# Nanobody mutants against a dinitrogenase iron-molybdenum cofactor biosynthesis domain-containing protein

Target, from Desulfovibrionaceae (possibly a single domain of the protein): MKIAVAARKKNNTYMVEPVFGRADLFVLVEENGNDRVVIENPYRDDTEAAGRKVAQWLIQEGVTTVLCGDVGAKTRFYLSEGGIFSGIGYDGTVDEALARFAAS

Starting nanobody and first baseline, numbered sequentially along the chain: QVQLVESGGGLVQVGGSLRLSCVVSGSISHISVMGWYRQAPGKRREMVADIFNPSNIFYAGSVKGRFTISRDNAKKTSYLQMNNVKPEDTGVYYCRLISRSIYWGQGTQVTVSS

Predicted complex (target, then binder):
């Protein structure tokens, strides 16, 4: 299981992004490791098919779950077609979101 | 360290062709997406093409049907075949690699002359 949290950096803390399409970065966390990867959203500034490209990228990375405040209907569709669950309604820090997801 | 080295840029006449290459050097175990971006003077850097895999390739509308991206995973190389080039294709072409980080090449100049 690999989780991608849509995020932004505030001071020295990673915060959950309220709107998926506006995420500055993603925190990728693998199920069996303490390692996490913080990577800039590679399509943040793209004007064409950005949501579809982000979804395809996360599918390619083997992501199974996205956590975000909200995910638009089109992007949720692309994610679900690749077997990715969209966990919405998350806020606070990335660590808080991951803990909340693990408890659910 | 991971480095991306572009080659194949230069002068090309309108309607002509160029092939750009981007070789990934250094120790890298994971290549997710390879792509090409371009930037004309005074303009924003824009996506030209992204290749995720042979079945998932994205092109900017302005180059679709004229440009072809491909990748050779064994050689850690991406290629951009530019056919029927136009004056608006002039710019610096940057290779991009998405791995555990985003890597950019230093760019190669393509100039389309009439």
């Amino acid at each position: 299981m690999k989780i991608a949290v849509a995020a932004r950096k505030k001071n020295n803390t990673y915060m959950v992004e309220p709107v998926f399409g506006r995420a500055d970065l993603f925190v990728l966390v693998e199920e069996n490791g303490n390692d996490r990867v913080v990577i800039e959203n590679p399509y943040r500034d793209d004007t064409e098919a950005a949501g579809r490209k982000v979804a395809q990228w996360l599918i390619q990375e083997g992501v199974t779950t996205v956590l975000c405040g909200d995910v638009g209907a089109k992007t949720r569709f692309y994610l679900s077609e690749g077997g990715i669950f969209s966990g919405i309604g998350y806020d606070g820090t990335v660590d808080e979101a991951l803990a909340r997801f693990a408890a659910s | 360290q991971v480095q991306l080295v572009e080659s194949g840029g230069g002068l090309v006449q309108v309607g002509g062709s160029l092939r750009l290459s981007c070789v990934v050097s250094g120790s890298i175990s994971h290549i997710s997406v390879m792509g090409w971006y371009r930037q004309a003077p005074g303009k924003r850097r824009e996506m030209v093409a992204d290749i995720f895999n042979p079945s998932n390739i994205f092109y900017a509308g302005s180059v679709k049907g004229r440009f072809t991206i491909s990748r050779d995973n064994a050689k850690k190389t991406s290629y951009l075949q530019m056919n029927n080039v136009k004056p608006e294709d002039t710019g610096v072409y940057y290779c991009r690699l998405i791995s555990r980080s985003i890597y950019w090449g230093q760019g190669t100049q393509v100039t389309v002359s009439s």

All structures here were modeled, so every effect on binding is a prediction rather than a measurement.

1. The first mutant combined Ser32Asp and Phe52Leu. Ser32, in CDR1, had hydrogen-bonded to target Glu61 and, through backbone, Gln60. Phe52, in CDR2, had rested against target Tyr43, Lys53, Gln56 and Trp57, with a backbone hydrogen bond to Gln60. With both mutations included, the binder was predicted to underperform the baseline badly. It could not be placed reliably on the target. Aspartate may have repelled Glu61, while leucine offered less surface than the ring.

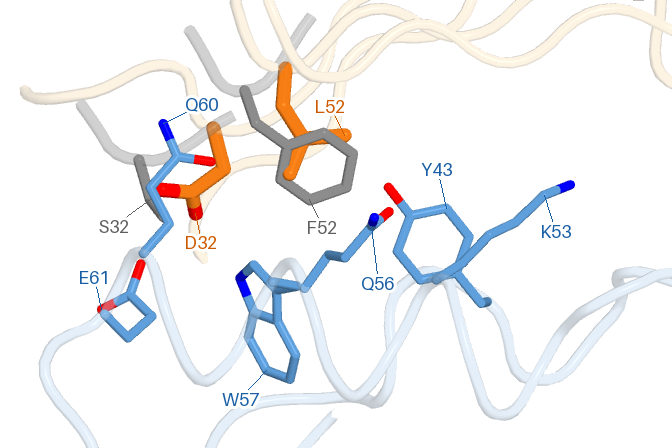
Phe52Leu and Ser32Asp near target Tyr43, Trp57, Gln60 and Glu61, with old side chains gray, new ones orange and target residues blue. In every panel, a dashed line is a polar contact in that particular model; some don't hold up in repeat predictions, and the text doesn't count them.

2. Asn53Phe and Arg100Gly changed a CDR2 residue that hydrogen-bonded to target Gln60 and a CDR3 residue that lay against target Val37. This mutant was expected to bind far more weakly than the baseline. Its position on the target was uncertain. Phenylalanine cannot make asparagine's side-chain hydrogen bonds, and glycine may have loosened the loop.

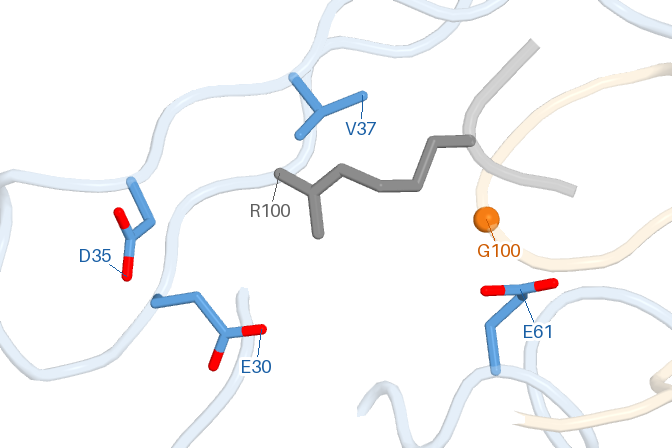
Arg100Gly with target Glu30, Asp35, Val37 and Glu61.

3. Ser101Tyr and Ile102Glu both fell in CDR3, where Ser101 had only grazed target Ile39 and Ile102 had nestled against Ile39, Glu40 and Pro42. The predicted verdict was a large loss. No dependable complex emerged. Glutamate plausibly suited neither the nonpolar patch nor the like charge of Glu40, though the tyrosine could also have contributed.

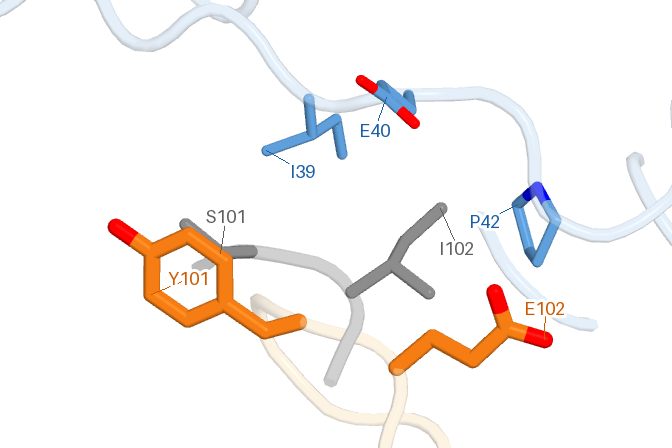
Ile102Glu and Ser101Tyr with target Ile39, Glu40 and Pro42.

4. Phe52His and Arg96Leu replaced the ring beside target Tyr43 and Trp57, and a CDR3 arginine that leaned on target Pro42 and hydrogen-bonded to its backbone. Afterward, the modeled binder held the target much more loosely than the baseline did. Its orientation was unresolved. Leucine cannot donate that side-chain bond, and histidine is smaller and more polar than phenylalanine, so either could have been responsible.

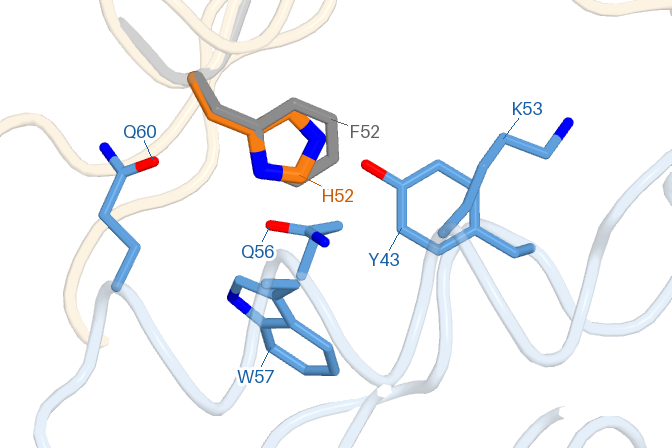
Phe52His with target Tyr43, Lys53, Gln56, Trp57 and Gln60.

5. Asp50Pro and Phe58Ile altered CDR2. Asp50 had touched and hydrogen-bonded to target Tyr43, close to the like-charged Asp46, and Phe58 had covered target Ala49, Arg52 and Lys53. Carrying this pair, the binder was predicted to fall far short of the baseline. It had no trustworthy placement. Proline gave up the hydrogen-bonding side chain and may have distorted the backbone, while isoleucine lacked a flat face for the long basic side chains.

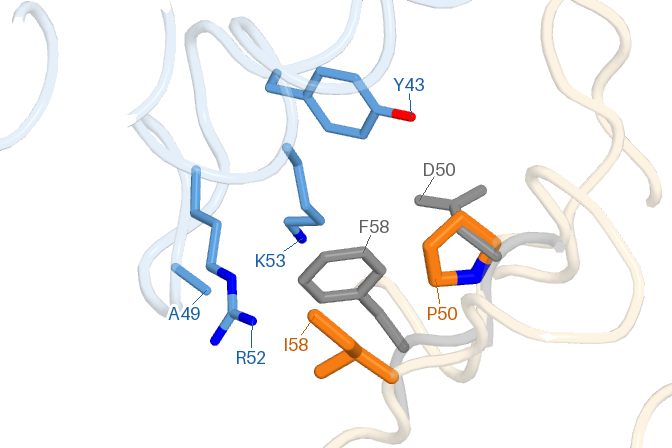
Phe58Ile and Asp50Pro overlaid on the baseline pose, with target Tyr43, Ala49, Arg52 and Lys53.

6. Ser32Val and Ile102Leu exchanged the serine bonded to target Gln60 and Glu61 and the isoleucine lying on target Ile39, Glu40 and Pro42. Much weaker binding than the baseline's was expected. The model settled on no convincing arrangement. Valine has no hydroxyl to offer Glu61, and leucine's different branching may have fitted the Ile39 patch less well.

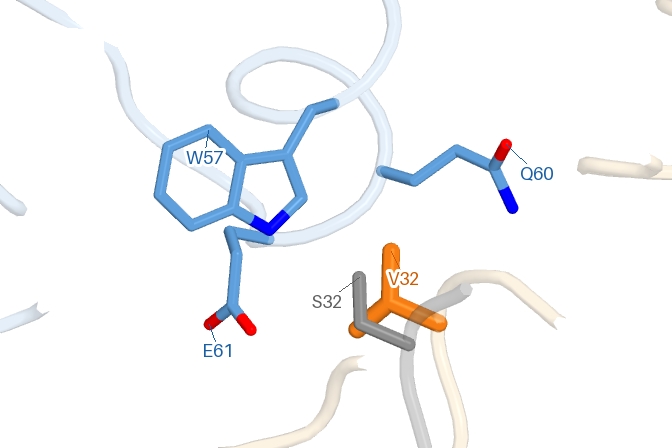
Ser32Val with target Trp57, Gln60 and Glu61.

7. Phe52Leu was next paired with Ile98Thr. Both original residues had touched target Tyr43 and Trp57, and Ile98, in CDR3, had also reached Pro42. The computed verdict was a loss. Leu52 lay against Trp57 and Gln60 and kept the backbone bond, but no longer covered Tyr43, Lys53 or Gln56. Thr98 retained only Pro42. Elsewhere, binder Ser32, Phe58 and Arg100 picked up target Trp57, Tyr43 and Ile39, respectively, while binder Tyr37 lost its hydrogen bond to target Asp46 and Phe58 left Arg52. These shifts apparently did not make up for thinner coverage of the target's aromatic rings.

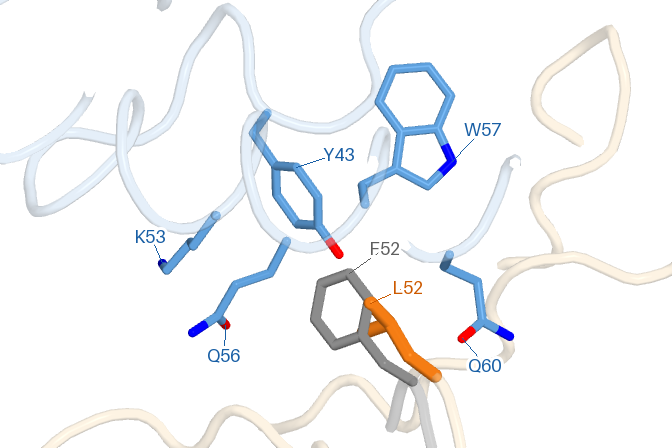
Phe52Leu with target Tyr43, Lys53, Gln56, Trp57 and Gln60.

8. Phe52Asn and Ile98Thr changed the same two residues over target Tyr43 and Trp57. The predicted hold on the target was far looser than the baseline's. This time no reliable complex formed. Only position 52 differed from mutant 7, which suggested that, at least alongside Thr98, this site preferred a hydrophobic side chain to a small polar one.

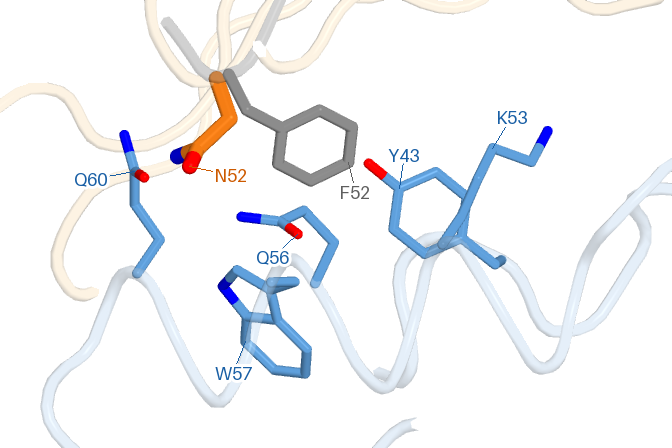
Phe52Asn overlaid on the baseline pose, with target Tyr43, Lys53, Gln56 and Trp57.

9. Phe58Asp and Arg100Trp replaced the ring on target Ala49, Arg52 and Lys53 and the arginine on target Val37. With these included, the binder was predicted to trail the baseline by a wide margin. Its docking was too uncertain to interpret. Aspartate might have seemed a good partner for two basic residues, but it gave up the ring's packing surface. The tryptophan's share of the effect was unknown.

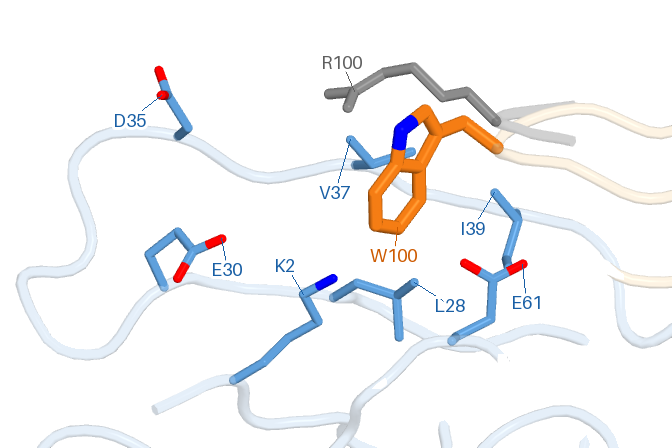
Arg100Trp with target Lys2, Leu28, Val37 and Ile39.

10. Ser99Asp accompanied Arg100Trp. Ser99 had only brushed target Ile39 and Glu61, next to Arg100's contact with Val37. This mutant was expected to bind far more weakly than the baseline. Trp100 spread over target Lys2, Leu28 and Val37, and Asp99 lightly touched Ile39, Trp57 and Glu61. However, binder Asp50 and Ile98 both stopped packing against target Tyr43. New contact at the edge seemed to come at the center's expense, and Asp99 may also have repelled Glu61.

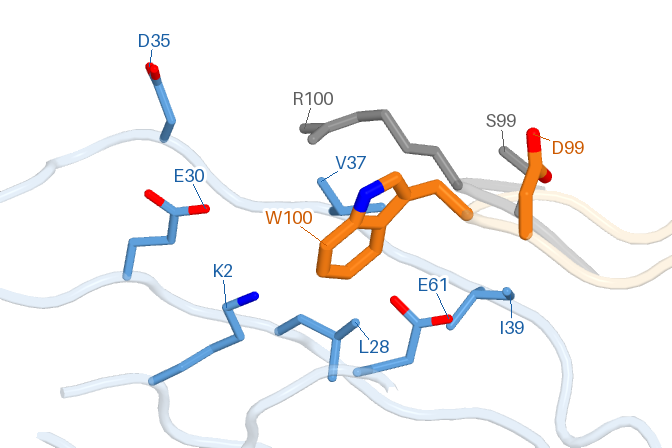
Arg100Trp and Ser99Asp with target Lys2, Leu28, Val37, Ile39 and Glu61.

11. Phe52Tyr and Arg96Phe changed the ring among target Tyr43, Lys53, Gln56 and Trp57 and the arginine bonded to target Pro42. The modeled verdict was a heavy loss. No binding mode stood out as credible. Phe96 could not supply arginine's hydrogen bond, and Tyr52's hydroxyl may have been hard to accommodate, but the two effects were not separated.

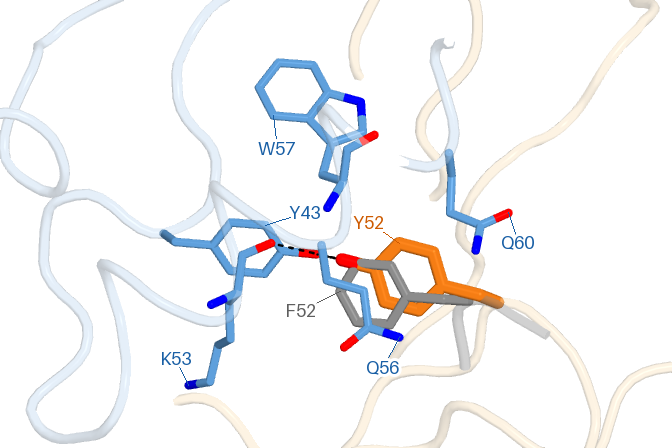
Phe52Tyr with target Tyr43, Lys53, Gln56, Trp57 and Gln60.

12. Arg96Ile and Ser99Arg removed the arginine facing target Pro42 and placed one where serine had skimmed target Ile39 and Glu61. The predicted grip became much looser than the baseline's. The binder could not be positioned with confidence. All three nonpolar replacements at position 96 had fared alike, consistent with a need for the bond to Pro42, although each came with a second mutation.

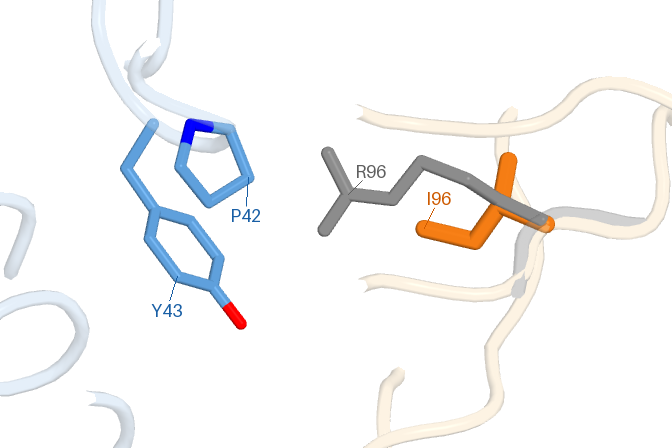
Arg96Ile overlaid on the baseline pose, with target Pro42 and Tyr43.

13. Asn53Arg and Arg100His altered the residues contacting target Gln60 and Val37, respectively. With both present, the binder was predicted to perform far below the baseline. The modeled complex was unreliable. Arginine can donate hydrogen bonds, but like the earlier phenylalanine it may have been too large for the spot beside Gln60.

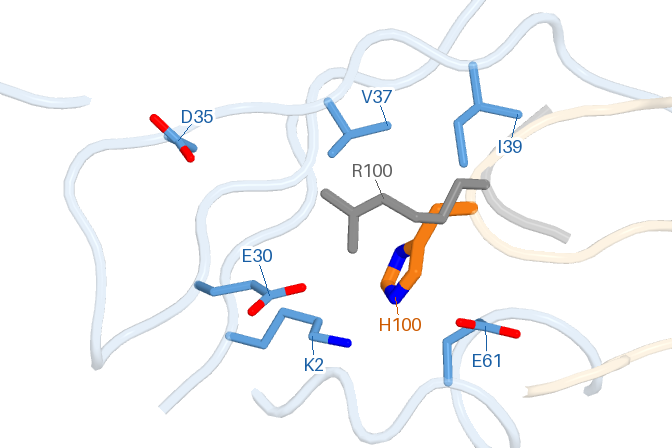
Arg100His with target Glu30, Asp35, Val37 and Ile39.

14. Ile98Leu and Arg100Asn changed the CDR3 residue on target Pro42, Tyr43 and Trp57 and the one on target Val37. This mutant was expected to bind more tightly than the baseline. Leu98 kept all three partners, Asn100 only grazed Val37 and Ile39, and the framework bond from binder Tyr37 to target Asp46 disappeared. The contacts did not explain the gain, though a compact polar residue at 100 may have let the loop settle more easily. This became the baseline.

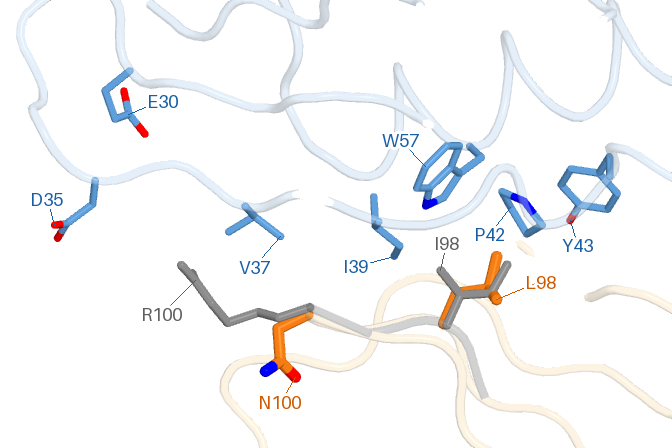
Ile98Leu and Arg100Asn with target Val37, Ile39, Pro42, Tyr43 and Trp57.

15. Tyr59Asn and Ile102Leu were made on that new baseline. Tyr59, in CDR2, had no persistent target contact, whereas Ile102 had spanned target Ile39, Glu40 and Pro42. The predicted verdict was a loss. Asn59 also stayed clear of the target, and Leu102 kept only Pro42. Binder Asp50 traded its hydrogen bond to target Tyr43 for a salt bridge with Lys53. Leucine's shape probably suited the target strand less well than isoleucine's.

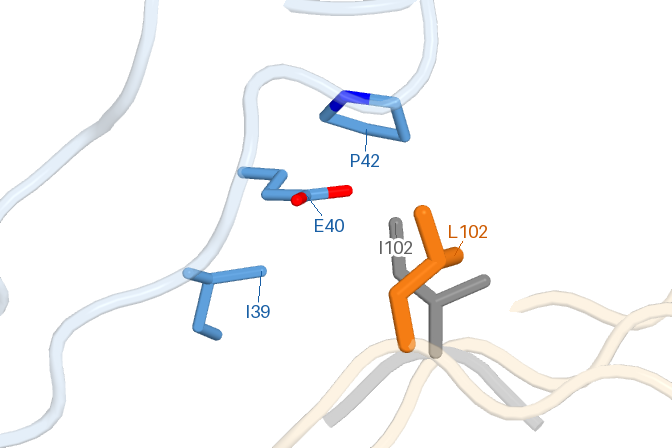
Ile102Leu with target Ile39, Glu40 and Pro42.

16. Asn56Asp and Ile102Ser replaced a CDR2 residue resting on target Gln56 and the isoleucine over target Ile39, Glu40 and Pro42. Afterward, the binder was predicted to hold on far more loosely than the baseline. No well-defined complex was obtained. Serine was probably too small and polar to cover the patch, and the added charge at 56 remained a second possible cause.

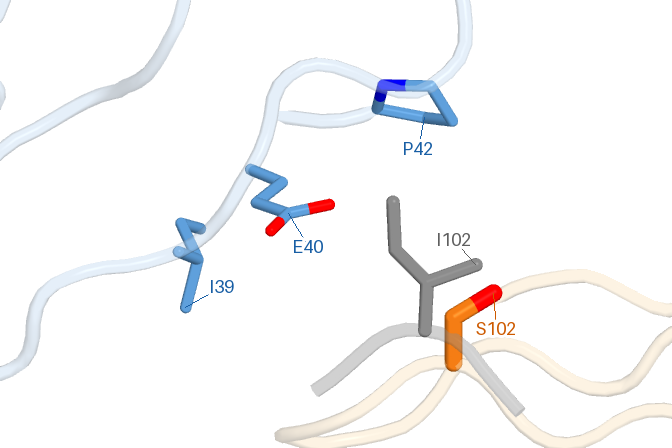
Ile102Ser with target Ile39, Glu40 and Pro42.

17. His30Ser came with Asn100Arg. His30, in CDR1, had pressed against target Glu61 and hydrogen-bonded to it, while Asn100 had lightly touched target Val37 and Ile39. With this pair, the binder was predicted to underperform the baseline severely. Ser30 made no lasting contact. Arg100 formed salt bridges with target Glu30 and Asp35 but sat near the like-charged Lys2. Those bridges evidently did not offset the lost Glu61 contact, the possible repulsion, or both.

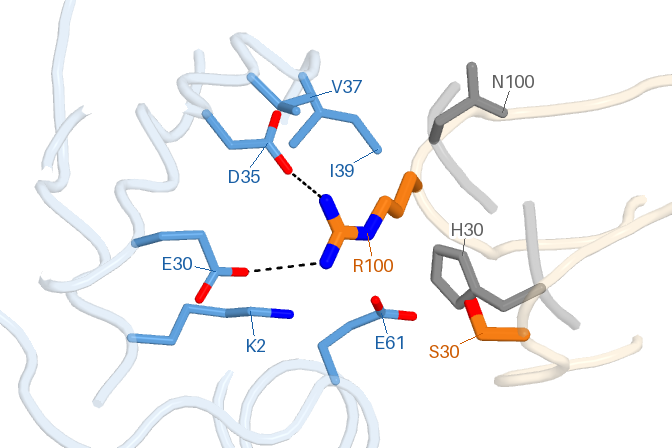
Asn100Arg and His30Ser with target Lys2, Glu30, Asp35 and Glu61.

18. Phe58Tyr and Leu98Phe enlarged the residue on target Arg52 and Lys53 and the one on target Pro42, Tyr43 and Trp57. This mutant was expected to bind much more weakly than the baseline. Where it would sit was unclear. A ring at 98 may have crowded a space that suited leucine and isoleucine, though the hydroxyl at 58 could not be excluded as the cause.

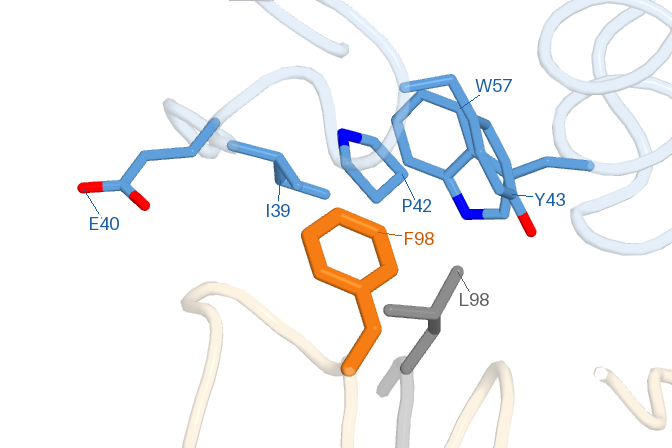
Leu98Phe with target Pro42, Tyr43 and Trp57.

19. Tyr59Asn was paired with Leu98Ile, changing a residue with no stable target contact and restoring the original side chain over target Pro42, Tyr43 and Trp57. The predicted verdict was a gain over the baseline. Ile98 kept the same partners, Asn59 remained off the target, and binder Val33 in CDR1 newly touched target Trp57. A subtle improvement in fit around Trp57 was plausible, but neither mutation could be credited alone. Both were carried forward.

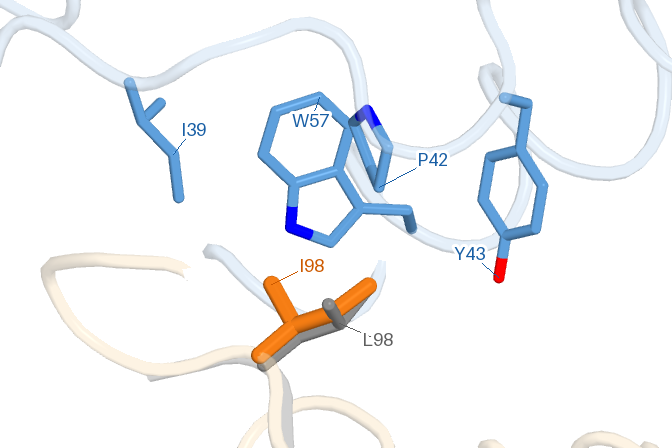
Leu98Ile with target Ile39, Pro42, Tyr43 and Trp57.

Mutant 19 was the best design overall. It differed from the start only by Tyr59Asn and Arg100Asn, had a confidently modeled interface, and was predicted to bind far better.

Final sequence: QVQLVESGGGLVQVGGSLRLSCVVSGSISHISVMGWYRQAPGKRREMVADIFNPSNIFNAGSVKGRFTISRDNAKKTSYLQMNNVKPEDTGVYYCRLISNSIYWGQGTQVTVSS

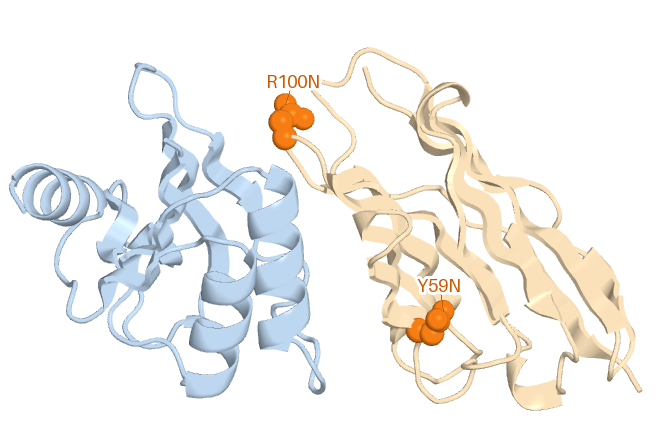
The final complex, with the target pale blue, the binder pale orange and side chains that differ from the start as orange spheres.

## What the predictions favored

Because mutations came in pairs, these preferences are inferences. The interface centered on target Pro42, Tyr43 and Trp57. Covering them favored phenylalanine at binder position 52 and a medium-sized aliphatic residue, isoleucine or leucine, at 98, with Val33 adding contact to Trp57. On the flanks, the predictions favored binder Ile102 over target Ile39, Glu40 and Pro42, and binder Phe58 against target Arg52 and Lys53.

Polar side chains surrounded this core. Binder His30 and Ser32 bonded to target Glu61, Asn53 to Gln60, Asp50 to Tyr43, and Arg96 to the Pro42 backbone, while binder Asn56 rested on target Gln56. Asparagine was favored at binder positions 59 and 100, although neither made substantial contact.

The predictions argued against shrinking or adding polarity to the hydrophobic core, putting a ring at 98, making 96 nonpolar, or placing acidic residues near target Glu40 and Glu61. Even conservative swaps such as Ile102Leu appeared only in mutants with weaker predicted binding, and extra packing or salt bridges from position 100 did not compensate when established contacts were lost.